The target is the protein-export protein SecB from Holospora.

Target sequence: MQQNFQDPLFSGKTSSSFDGEEAVESGDSVDLDLVFQHIVDCSVECPSPFVLSEQDGKEPETQVSVDVAAEGEGEHFQVVIGIRVEMVKDQKPACIIELKYAGYFLIKNASKDMYPFLLYVNCPNILWPSVRNWIRVVTLECGLPGLQLGSIDFTDILRKKIKDSQQSEA

Starting minibinder: MSEIKEELKRLLESLIEQYNEIFEEGDDEELLRRFQSLAELMAEYMASLGYNFNIRVVPDEDGRLRVYVD

All structures and effects on binding described here are computed predictions, not measurements.

The first variant, F23W/Y45R/L49A, underperforms the starting design, our initial reference, by a wide margin in silico. In the reference, the binder's Y45 lies against the target's P116, F117 and I162, while L49 touches D113 and F23 touches S151. The variant cannot be placed on the target with confidence. Putting a charge on that nonpolar patch is a plausible cause, though the three mutations cannot be separated.

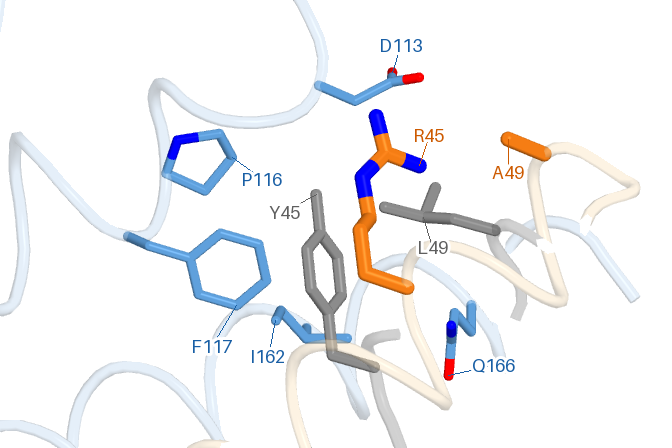
Y45R and L49A near target D113, P116, F117 and I162, with old side chains in gray, new ones in orange and target residues in blue. Throughout, dashed lines are the polar contacts of just the one model drawn; the description keeps to bonds found in a majority of the models.

E7F/F23R/L38P leaves the prediction about level, so the reference stays. On the binder's first helix, F7 gives up the glutamate's hydrogen bond to target S111 but extends its packing from V30 and M114 to F117 and L118. R23 loses touch with the target, and P38 still meets T155. The pose shifts and the binder's I4, L8 and L11 leave M114, so gains and losses may cancel.

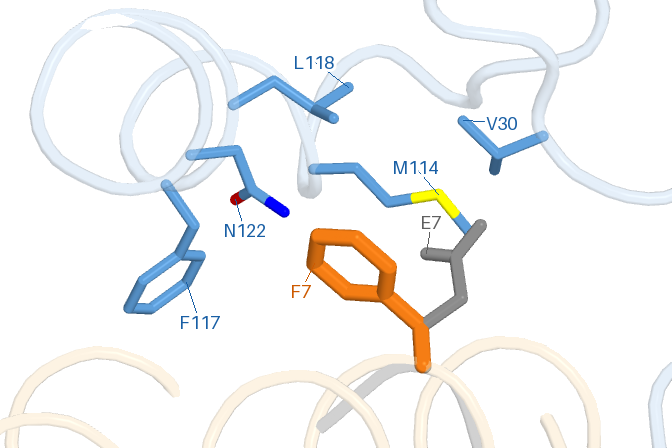
E7F with target V30, M114, F117 and L118, the old binder laid onto the new pose.

For F23W/R34G, the predicted effect is negative. The larger ring at loop position 23 reaches only target S151, as phenylalanine did. Glycine, in the second helix, removes R34's hydrogen bond to S151 and its contact with D153. That loss seems the likelier cause, especially as glycine also tends to destabilize helices.

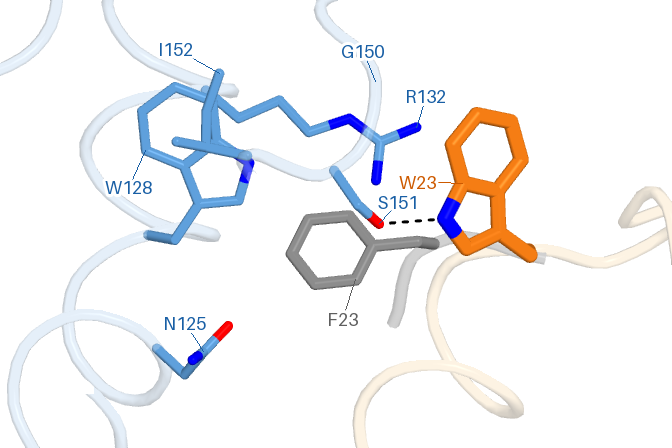
F23W among target W128, R132, S151 and I152.

L11V/L15V also underperforms in silico. Both side chains in the first helix get shorter: position 11 keeps target M114 and L118 but loses F117 and N122, and position 15 keeps V121 but loses N122. The pose shifts, and the binder's Y19 and R34 lose their hydrogen bonds. New ones from its S14 and Q18 to N122 apparently do not compensate.

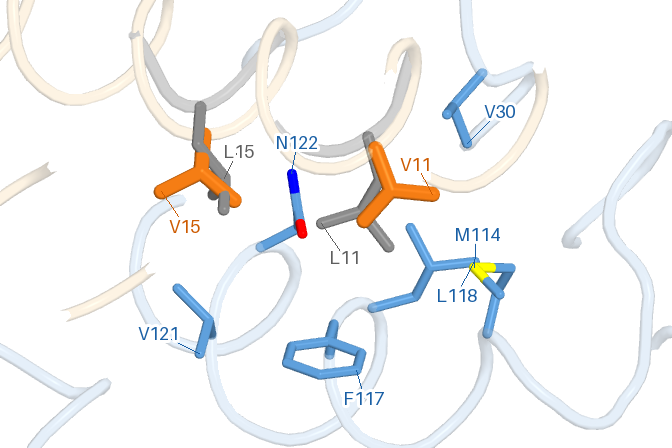
L11V and L15V facing target M114, F117, L118, V121 and N122, the old binder laid onto the new pose.

The predicted effect of L11M/Y19F/Y45A is strongly negative, and no reliable complex emerges. Phenylalanine lacks the hydroxyl with which Y19 can bond to the backbone of target I152. Alanine removes the ring that covers P116, F117 and I162, and methionine brings a more flexible chain to the M114 patch. Any of these could contribute.

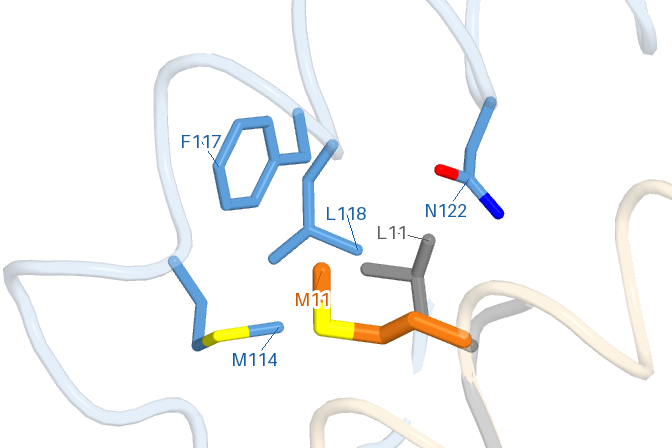
L11M beside target M114, F117, L118 and N122, the variant laid onto the earlier pose.

L41E, on its own, underperforms severely in silico. From the second helix, L41 nestles among the target's T155, L158, R159 and I162, and with glutamate there the binding mode becomes uncertain. The neighboring arginine might seem to invite an acid, but this site appears to need a nonpolar side chain, probably because burying a carboxylate costs too much.

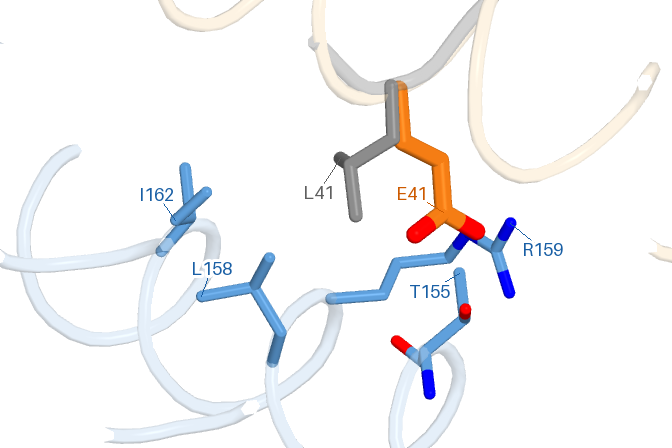
L41E among target T155, L158, R159 and I162, the variant laid onto the earlier pose.

With E7Y/L11V/I22H, the predicted effect is again strongly negative. Y7 hydrogen-bonds to target S111 and reaches F18, A23 and V24, near the target's N-terminus, but the binder shifts. V11 now meets only V30 and M114, H22 loses the isoleucine's faint contact with P129 and R132, and the binder's L8 and L15 leave F117 and V121. The new contacts seem a poor exchange for that hydrophobic surface.

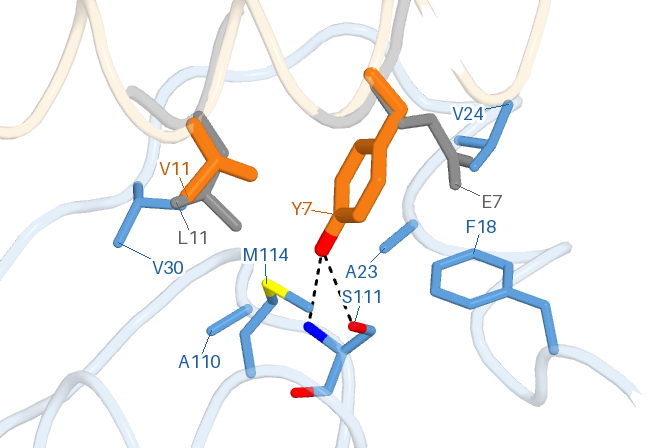
E7Y and L11V near target F18, A23, V24, V30, S111 and M114, the old binder laid onto the new pose.

F23D makes no appreciable difference in silico. The aspartate holds no lasting contact with the target, which suggests that the phenylalanine's touch on target S151 contributes little.

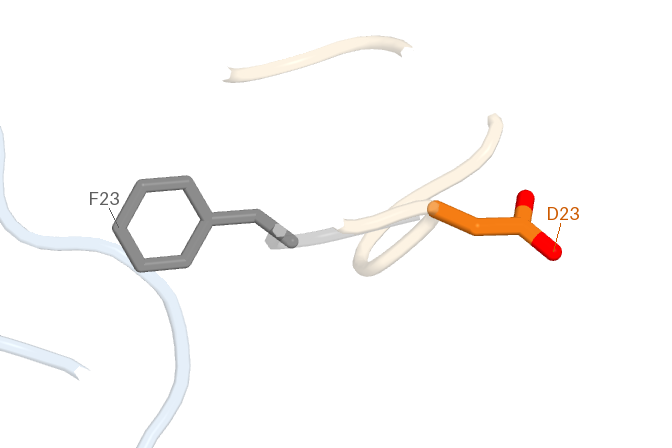
F23D, the old binder laid onto the new pose, with no target residue close enough to be drawn.

L38K has a large negative predicted effect. L38, in the second helix, rests on target T155, and the lysine variant finds no dependable placement, despite the acidic D153 nearby. Since proline was tolerated here alongside other mutations, the trouble is probably the lysine's charge or length more than the loss of leucine itself.

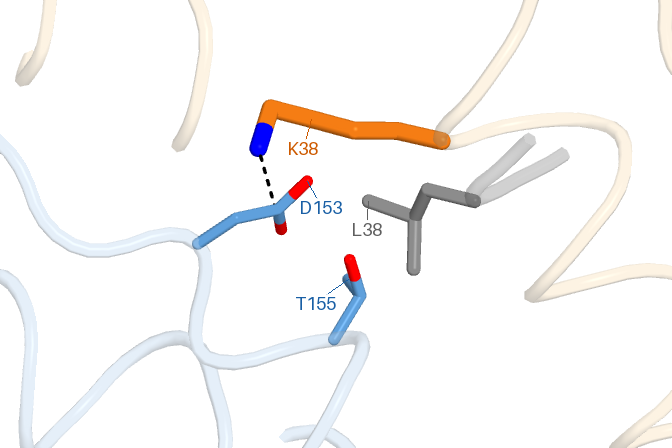
L38K next to target D153 and T155.

L11V/F23Y outperforms the reference in silico and replaces it. V11 retains target M114 and L118 while giving up F117 and N122. Y23 adds W128 and R132 to the S151 contact, a setting that suits an aromatic ring with a polar tip. Elsewhere, the binder's Y19 moves its hydrogen bond from the I152 backbone to S151, and its M46 gains M114. The tyrosine is an attractive explanation, but neither mutation is tested alone.

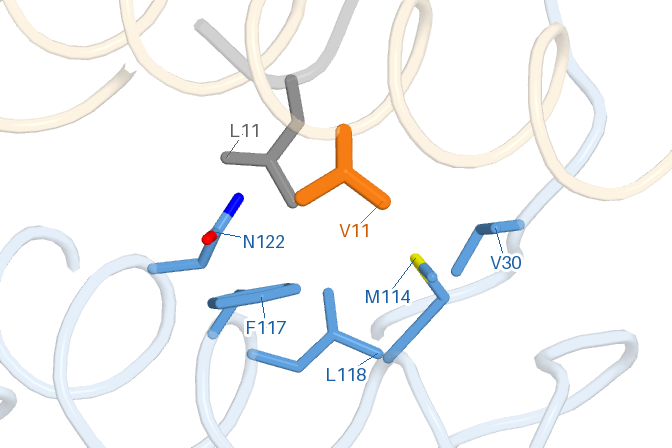
L11V with target V30, M114, F117, L118 and N122.

On this new reference, the predicted effect of Y23R is negative. Arginine keeps none of the tyrosine's contacts with target W128, R132 and S151, perhaps because R132 repels it. A new salt bridge from the binder's E24 to R132 does not rescue the variant. Arginine seemed harmless in place of phenylalanine, but tyrosine appears to have more to lose.

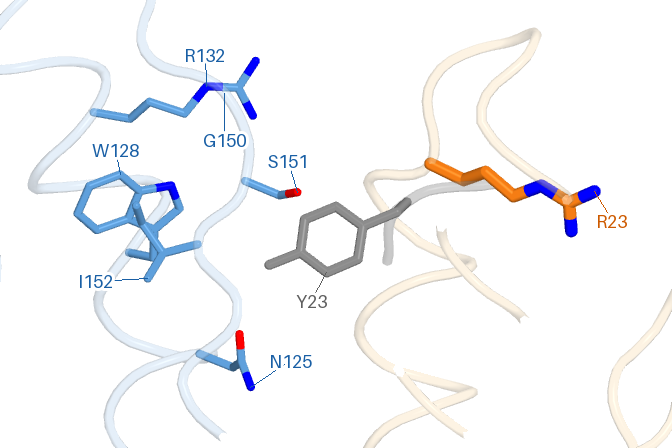
Y23R near target W128, R132 and S151.

E7I/S37D underperforms by a long way in silico. In the reference, E7 touches target A110, S111 and M114 and hydrogen-bonds to both the side chain and backbone of S111; isoleucine keeps only M114. In the second helix, S37 merely grazes T155 and R159, whereas D37 brings a negative charge close to the target's D153. Lost hydrogen bonds and repulsion could both matter.

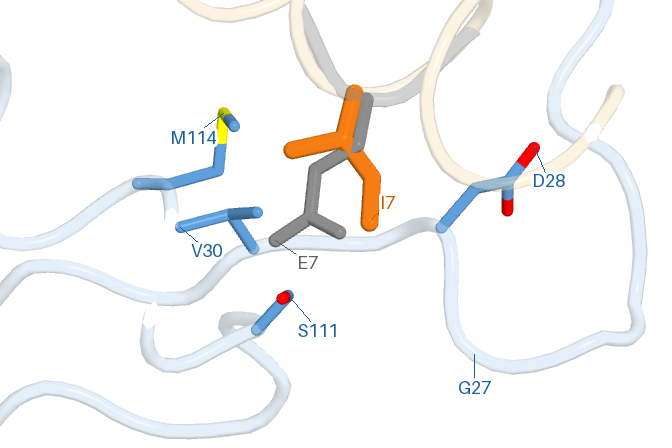
E7I near target V30, S111 and M114, the old binder laid onto the new pose.

The single mutation E7S has a strongly negative predicted effect too. Serine is polar but seems too short to reach target S111, and only the M114 contact survives. The binder's L8 and M46 also come away from F117, and its Y51 loses a hydrogen bond to D113. Position 7 may therefore help seat this whole end of the binder.

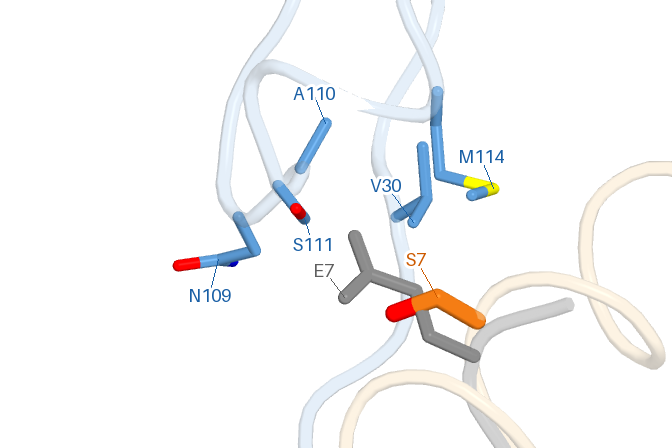
E7S facing target A110, S111 and M114.

I4V/Y45V heavily underperforms in silico, with no trustworthy pose. I4 ordinarily touches target M114, and valine is just one carbon smaller. Position 45 changes far more, losing the broad ring over P116, F117 and I162. All three replacements of Y45 so far accompany an uncertain complex, which points to that ring, although each comes with other mutations.

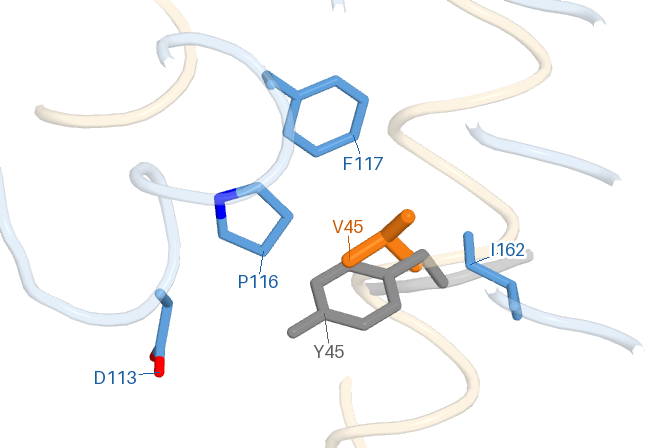
Y45V over target P116, F117 and I162.

For E7Q, the predicted effect is positive, and the variant becomes the reference. Glutamine keeps target A110 and M114, adds V30, and hydrogen-bonds to the backbone of both N109 and S111, though the bond to the S111 side chain goes. It has glutamate's reach, but its neutral amide can donate as well as accept hydrogen bonds, which likely suits the backbone of this loop.

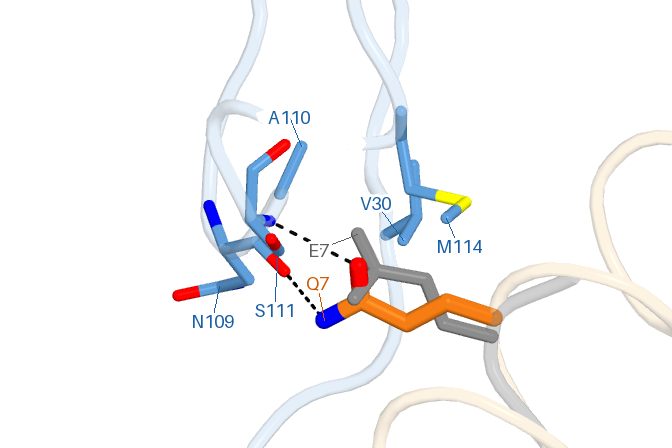
E7Q with target V30, N109, A110, S111 and M114, the old binder laid onto the new pose.

M1A/E6R/L12A outperforms that reference in silico and is carried forward. None of these positions, at the N-terminus and in the first helix, steadily touches the target before or after. Elsewhere, the binder's S37 gains a backbone hydrogen bond with target R159, L41 reaches F117 and M46 moves from M114 to D113, while L8 and L38 lose F117 and V121. These contacts do not clearly explain the gain.

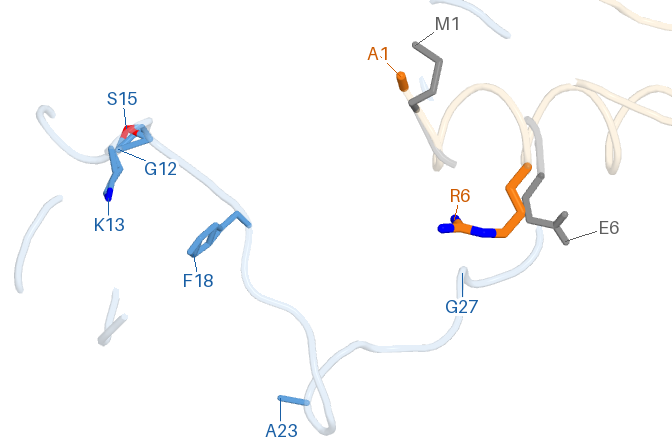
E6R and M1A with target G12, K13, S15, F18, A23 and G27.

V11Y/Y19N has a sharply negative predicted effect, leaving the binder without a convincing position. V11 fits against target M114 and L118, where tyrosine may be too bulky. Y19 lies along N125 and in this reference again bonds to the I152 backbone, a distance that asparagine probably cannot span. Either mutation might be responsible.

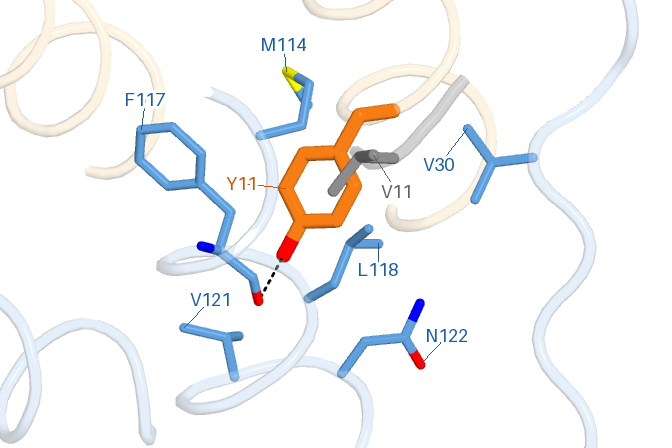
V11Y among target M114, F117, L118, V121 and N122.

R10S/L15V performs on a par with the reference in silico and is not kept. S10 drops the arginine's marginal contact with target S29, and V15 holds V121 but releases N122 and N125. The binder's S14 and Q18 form hydrogen bonds to N122 as V11 loses its own, which may offset the reduced packing.

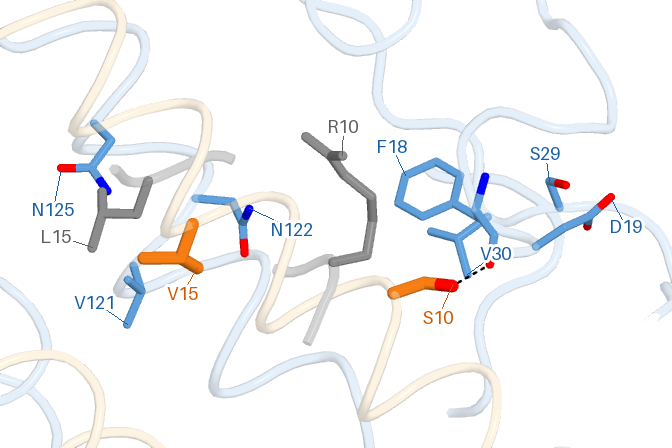
L15V and R10S near target S29, V121, N122 and N125.

R10S alone is likewise neutral in silico, and the reference stands. The slight contact with target S29 appears dispensable. By comparison with the previous variant, L15V also costs little in this background.

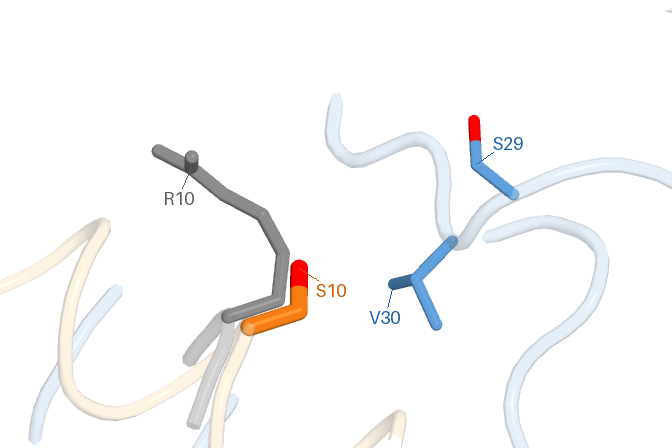
R10S beside target S29 and V30.

The best design overall is thus M1A/E6R/E7Q/L11V/L12A/F23Y, which far outperforms the start in silico and has a confidently predicted interface.

Final sequence: ASEIKRQLKRVAESLIEQYNEIYEEGDDEELLRRFQSLAELMAEYMASLGYNFNIRVVPDEDGRLRVYVD

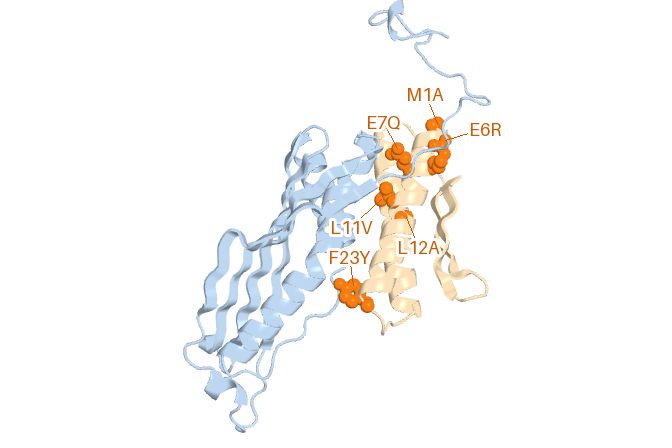
The final complex, with the target in pale blue, the binder in pale orange and the side chains that differ from the start as orange spheres.

The predictions favor a binder whose two helices cover the target's hydrophobic surface around M114, F117, L118 and V121 and continue toward L158 and I162. That calls for modest aliphatic side chains at binder positions 11 and 15, leucine at 41, a nonpolar residue at 38 against T155 and, on less direct evidence, an aromatic ring at 45 over P116 and F117.

Around this core, they favor polar groups with enough reach. Glutamine at binder position 7 bonds to the target's N109 and S111 backbone, and tyrosine at 23 lies against R132 and S151. Y19 and R34 look worth keeping for their hydrogen bonds to target I152 and S151, although neither is tested alone. Position 10 has some freedom.

The clearest things to avoid, by these predictions, are glutamate at 41, lysine at 38, a short side chain at 7 and arginine in place of Y23. Variants that remove the ring at 45, put a bulky residue at 11 or bring an acid near the target's D153 also fare badly, though always in combination with other mutations.